The target is the addiction module toxin RelE from Pseudomonadota.

Target sequence: MKLIWTPEAEKDRLDVLDYIAVDDPAAALRMNRVFQLAAERAATFPMAARAGDVPGTRELIPHPHYRLVYQIKGEAVWILGIIHTARQWPPAGDGTS

Starting nanobody, numbered sequentially: QVQLQESGGGLVQAGGSLRLSCAASGYTFSLYNEGWYRQAPGKEREFVAAISRGGDTNYADSVKGRFTISRDNAKNTVYLQMNSLKPEDTAVYYCAAGPDDDILKTYWGQGTQVTVSS

Folding the sequences together gives this model.
């Protein structure tokens, strides 16, 4: 399927990379590749990932600390966001960590 | 070693049918997601159909109602039944496989040619 990154997901991706790059620029580059490969997996097998916490979404876990959230819409996979697995999700949710 | 081997391609008249097979080895088939993609000369590879390890299917709009993806976990094989074939379906068809436990790995077959003549 076609792969589309929303502006919000692109910002999430850059924010994570900037956070990592403060201490380890090489690790930031590796994580960037991990996010790209995860997005490509979502586009290759759209129905493979489990249903996400938000209805109508799906989630991949490409790294222990990050989830990639996407939606199938038309003939495309839309990457909606990247969230830290230790953070509360969805943001308006129950408040447990 | 993960290996995917497509078969069942060939030359067929418009309106005809073919069944593609993809025999898998070197992994636990029931834990993998499977798909079919195709590439016509001078075009990008395009999505045709996918089936999750749980049996959920998705199809490109151009093949809905004509093509059926299925899997046989006992034979380690994924199938693509292609009915009502059109000249536009002419392409090399590729099998793809991806495990749930390593989402960064995707395996591809070598492809099988399907040619639909008018």
């Amino acid at each position: 399927m076609k792969l589309i990154w929303t502006p919000e997901a692109e910002k999430d991706r850059l924010d994570v990379l900037d956070y990592i790059a403060v201490d380890d620029p090489a690790a930031a580059l590796r994580m960037n590749r991990v996010f790209q490969l995860a997005a490509e997996r979502a586009a290759t097998f759209p129905m493979a990932a489990r249903a996400g916490d938000v209805p109508g979404t799906r989630e991949l876990i490409p790294h222990p600390h990050y989830r990639l959230v996407y939606q199938i819409k038309g003939e495309a996979v839309w990457i909606l966001g990247i969230i830290h697995t230790a953070r509360q999700w969805p943001p308006a949710g129950d408040g447990t960590s | 070693q993960v290996q995917l081997q497509e078969s069942g391609g060939g030359l067929v008249q418009a309106g005809g049918s073919l069944r593609l097979s993809c025999a898998a080895s070197g992994y636990t088939f029931s834990l993998y997601n499977e798909g079919w993609y195709r590439q016509a000369p001078g075009k990008e590879r395009e999505f045709v159909a996918a089936i999750s390890r749980g049996g959920d299917t998705n199809y490109a709009d151009s093949v809905k109602g004509r093509f059926t993806i299925s899997r046989d976990n006992a034979k380690n094989t994924v199938y693509l039944q292609m009915n009502s074939l059109k000249p536009e379906d002419t392409a090399v068809y590729y099998c793809a496989a991806g495990p749930d436990d390593d989402i960064l790995k995707t395996y591809w077959g070598q492809g099988t040619q399907v040619t639909v003549s008018s």

Every structure and outcome here comes from prediction, with nothing measured in an experiment.

## G98Q

The binder's G98, in CDR3, only grazes target R41 and F45. What happens with glutamine there?

The calculation strongly disfavors G98Q and finds no reliable pose. The loop may need glycine's small size or flexibility.

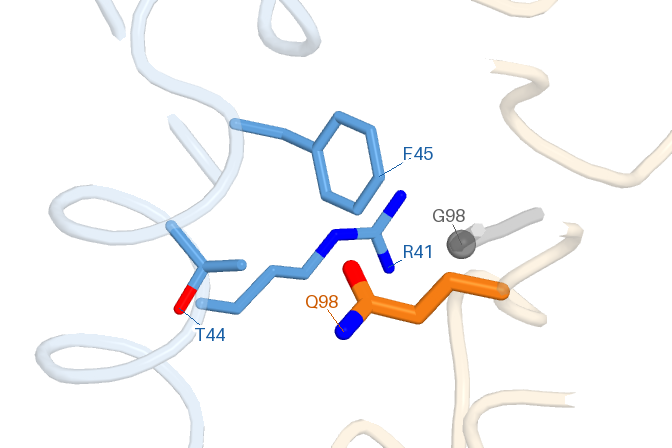
G98Q near target R41, T44 and F45, with the old residue gray, the new one orange and target residues blue. Each close-up shows one of several predicted models, with close polar atoms joined by dashes; the text follows the consensus of the predictions, so the two can differ.

## G35D

How does aspartate fare in place of CDR1's G35, which lightly touches target F45?

The predicted loss is large, and the binder cannot be placed with confidence. A charge probably sits poorly beside the aromatic ring.

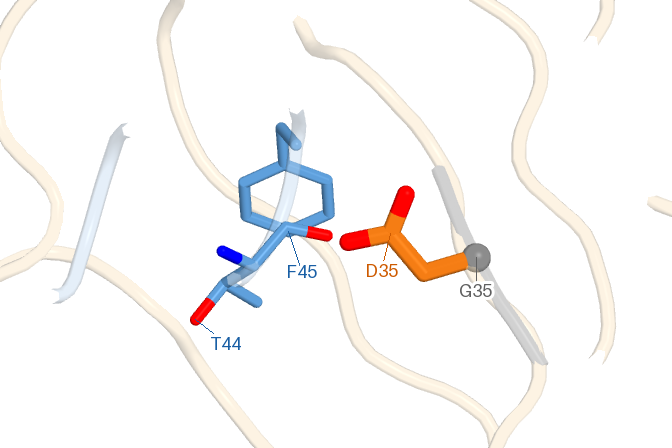
G35D, overlaid on the parent's pose, near target T44 and F45.

## N33H+A96V+A97M+T106I

CDR1's N33 rests against target F45 and A48, while in CDR3, A96 and T106 contact F45 and A97 skims it. What does changing all four do?

This variant is favored and becomes the parent. H33 and M97 keep the old contacts, V96 adds target T44, and I106 adds R41 and T44. Binder Y37 gains a hydrogen bond to the target's M1 backbone. More nonpolar cover around F45 may help, but no single change can take the credit.

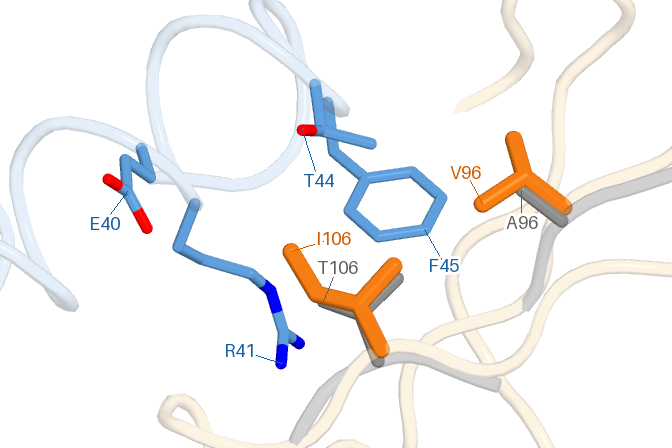
T106I and A96V beside target E40, R41, T44 and F45.

## E34N

E34, in CDR1, has only marginal contact with target F45. Does its charge matter?

The prediction is essentially unchanged, so the parent stays. N34 is just as peripheral, which suggests the charge contributes little.

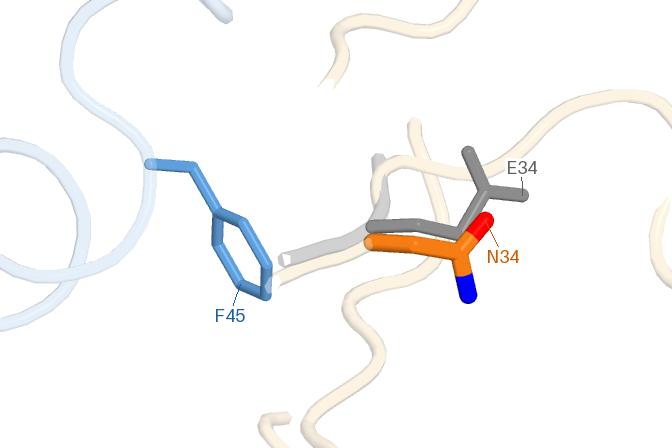
E34N near target F45.

## I106K

What if lysine replaces CDR3's I106, which lies against target R41, T44 and F45?

I106K is heavily disfavored, leaving no dependable pose. A positive charge likely suits neither R41 nor the nonpolar F45.

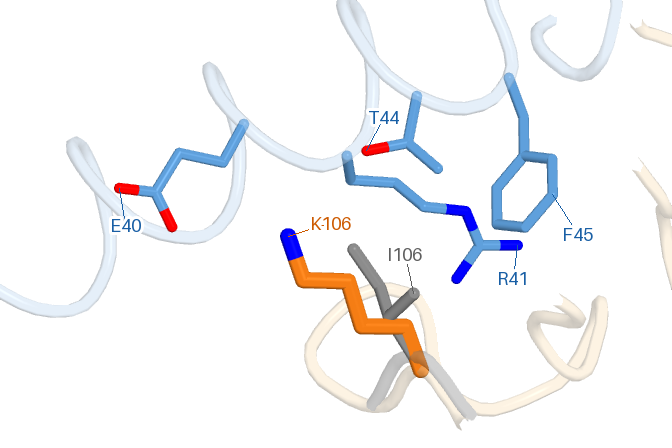
I106K beside target E40, R41, T44 and F45.

## P99Q

The backbone of P99, in CDR3, hydrogen-bonds to target R41. Can glutamine stand in?

A large loss is predicted, with no convincing complex. Proline's rigidity may hold the backbone in position for that bond.

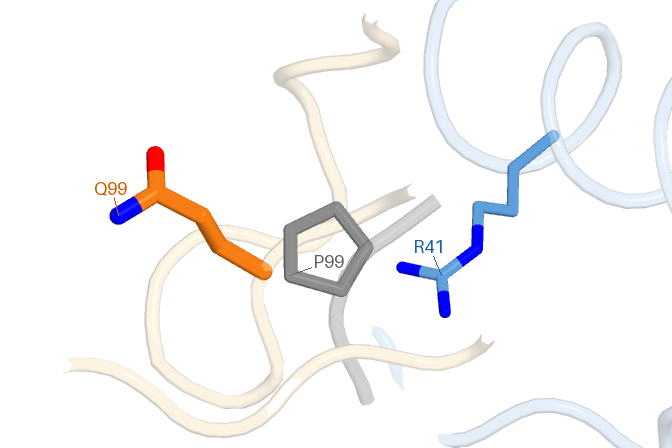
P99Q next to target R41.

## E34N+V96A+M97A+L104G

Binder E34 and M97 brush target F45, V96 meets T44 and F45, and CDR3's L104 leans on the helix at L37 and A38. How do smaller residues fare at all four?

The calculation strongly disfavors them and settles on no pose. Removing leucine's helix contact is a plausible cause, though this variant does not isolate it.

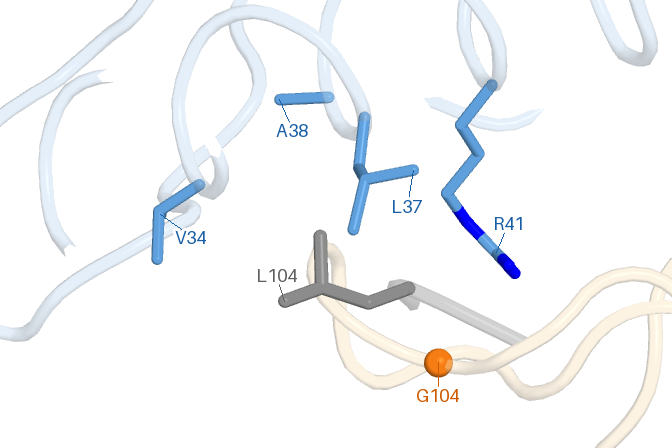
L104G near target V34, L37, A38 and R41.

## L104Y

What does tyrosine do in place of binder L104, against target L37 and A38?

It comes out about level with the parent and is not kept. Y104 retains L37 and hydrogen-bonds to the target's P62 backbone. Binder F47 and A50 gain contact with target P46, while binder Y37, I103 and I106 lose packing against T44, L60 and R41, respectively. These shifts may cancel out.

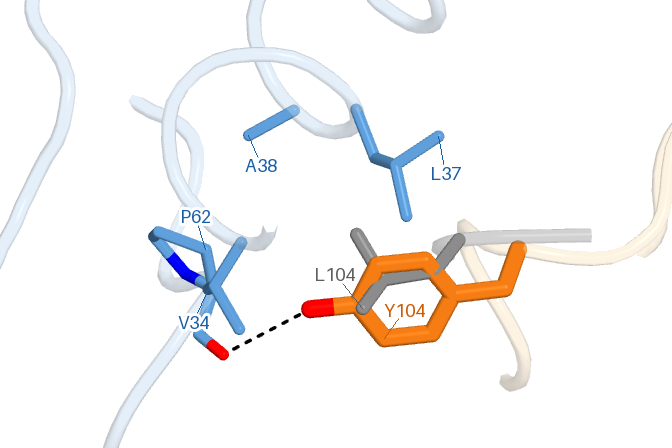
L104Y among target V34, L37, A38 and P62.

## H33R+I103E

Binder H33 touches target F45 and A48. CDR3's I103 contacts target R41, L60 and P62, and its backbone hydrogen-bonds to R41. What follows when both become charged?

The result is a large predicted loss and an uncertain placement. Arginine may crowd the F45 patch, but the pair alone cannot show which change is responsible.

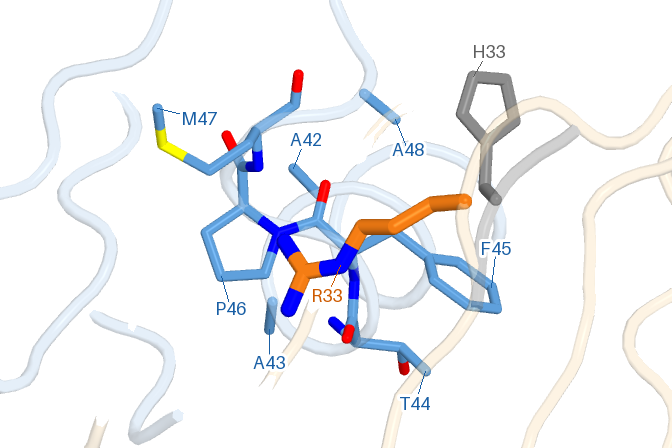
H33R, overlaid on the parent's pose, along target residues A42 to A48.

## D56R+T57K+G98R+L104F

In CDR2, D56 contacts target M47 and T57 grazes it. In CDR3, G98 skims target R41 and F45, and L104 meets L37 and A38. How do three basic residues and a phenylalanine fare?

They are strongly disfavored, and no trustworthy pose emerges. Given G98Q, the loss of glycine is a reasonable suspect, though the other changes may contribute.

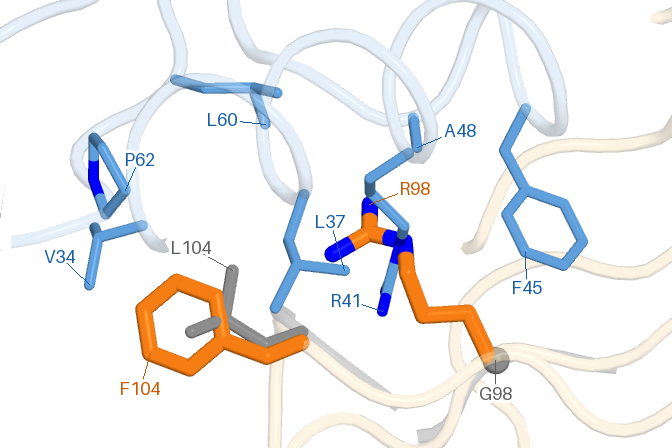
L104F and G98R, overlaid on the parent's pose, near target V34, L37, R41 and F45.

## D102K+K105R

CDR3's D102 and K105 both hydrogen-bond to target R41 through their backbones. Do their side chains matter?

The calculation predicts a large loss and cannot place the binder reliably. Backbone contacts do not explain this, although reversing the charge at 102 might disturb the loop or repel R41.

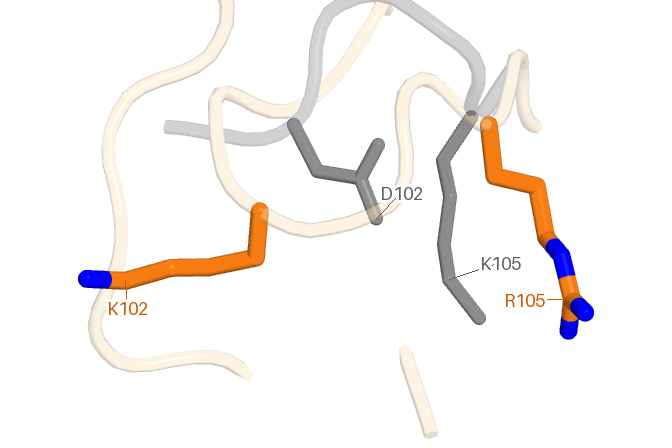
K105R and D102K, with no target residue close enough to draw.

## E34G+N58I

Binder E34 just reaches target F45, and CDR2's N58 sits against M47. What do glycine and isoleucine bring?

They bring a predicted gain, making this the parent. G34 remains peripheral, while I58 contacts target M1, P46, M47 and I72. Binder Y37 loses its hydrogen bond to the target's T44 backbone. Filling a hydrophobic patch with I58 is the likelier explanation, but neither change is tested alone.

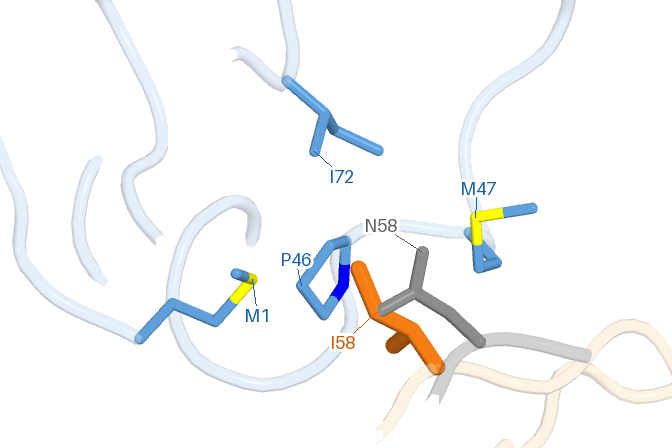
N58I among target M1, P46, M47 and I72.

## A50G

CDR2's A50 makes glancing contact with target T44 and P46. What does removing its methyl group do?

The calculation is nearly indifferent, and the parent stays. G50 grazes target M47, binder D56 loses its M47 contact, and Y37 regains its bond to target T44. The methyl group seems dispensable.

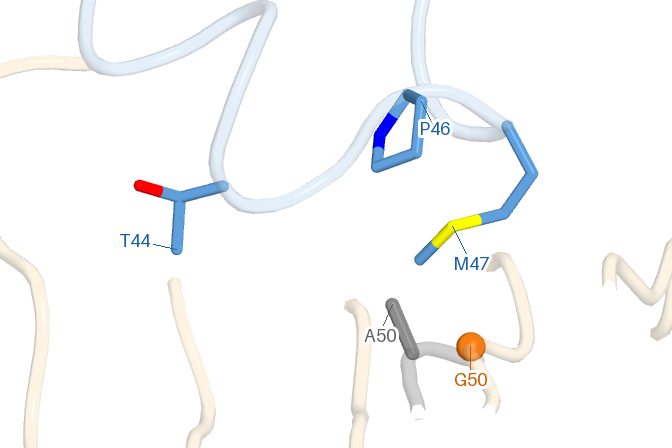
A50G near target T44, P46 and M47.

## I103E

Binder I103 still touches target R41, L60 and P62, with a backbone bond to R41. How does glutamate fare on its own?

The predicted effect is neutral, so it is not carried forward. E103 keeps L60 and hydrogen-bonds to the target's I61 backbone, while binder L104 gains A38, perhaps offsetting the lost contacts. This points toward H33R in the earlier pair, although the parent differs.

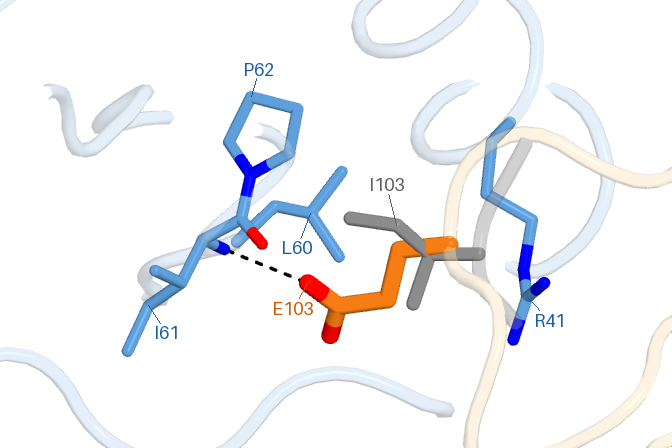
I103E beside target R41, L60, I61 and P62.

## I103P

What about proline in place of the same I103, against target R41, L60 and P62?

I103P is favored and becomes the parent. P103 keeps only the L60 contact, and binder L104 gains target A38. The contacts do not explain the gain, but proline may stabilize a suitable loop shape.

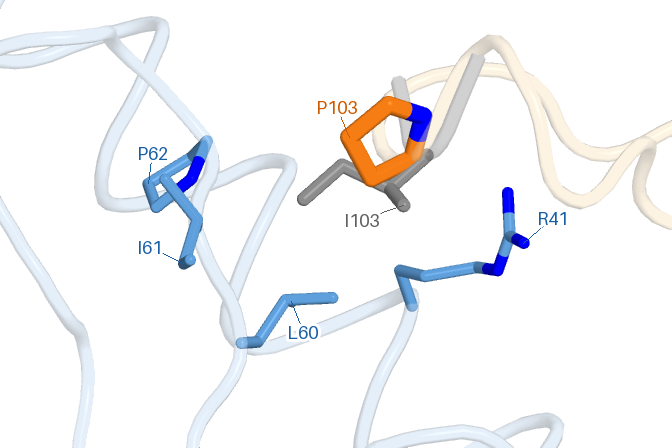
I103P beside target R41, L60, I61 and P62.

## V96A

CDR3's V96 presses on target T44 and F45. What happens when it returns to alanine?

The calculation favors the reversal, and it is kept. A96 touches only F45, but framework W108 now meets target T44 and Y37 recovers its bond to that residue's backbone. Binder I58 loses target P46. The smaller side chain may let the framework settle closer, and the result shows that a favored group of changes can include one worth undoing.

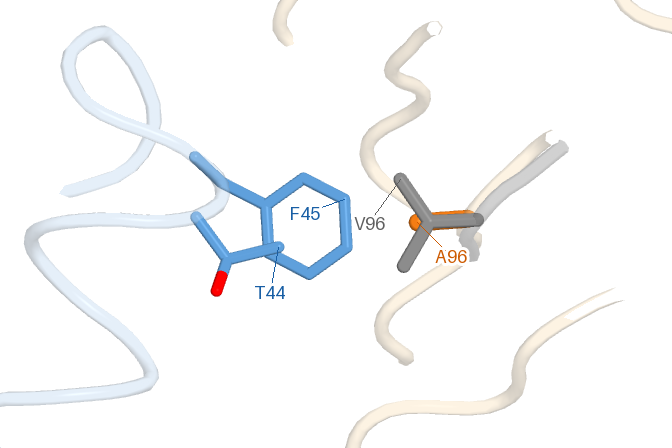
V96A beside target T44 and F45.

## What the predictions favor

The best design carries N33H+E34G+N58I+A97M+I103P+T106I. It is strongly favored over the start, with a confidently predicted interface.

Final sequence: QVQLQESGGGLVQAGGSLRLSCAASGYTFSLYHGGWYRQAPGKEREFVAAISRGGDTIYADSVKGRFTISRDNAKNTVYLQMNSLKPEDTAVYYCAMGPDDDPLKIYWGQGTQVTVSS

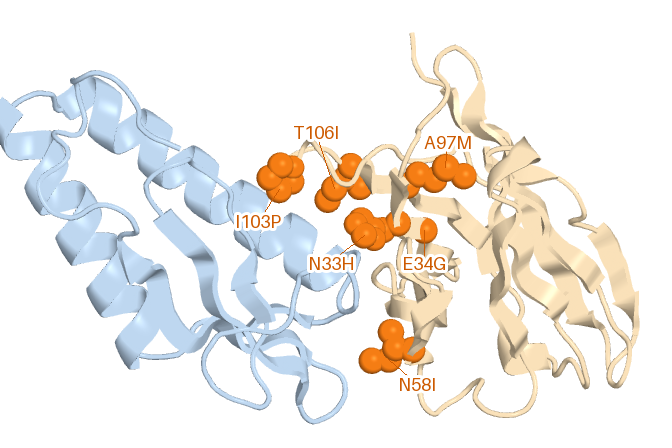
The final complex, with the target pale blue, the binder pale orange and side chains that differ from the start as orange spheres.

The predictions favor a binder that covers target F45 with H33, a small A96 and a nonpolar I106, and places hydrophobic I58 against target M1, M47 and I72. Framework Y37 supplies hydrogen bonds to the target backbone.

In CDR3, they favor prolines at 99 and 103, with the backbones of 99, 102 and 105 holding target R41. Leucine at 104 covers the target helix, and tyrosine does about as well.

The changes to avoid are G35D, G98Q, P99Q and I106K, each strongly disfavored alone. Variants containing H33R, G98R, L104G or D102K+K105R also bring large predicted losses, though that evidence comes only from combinations.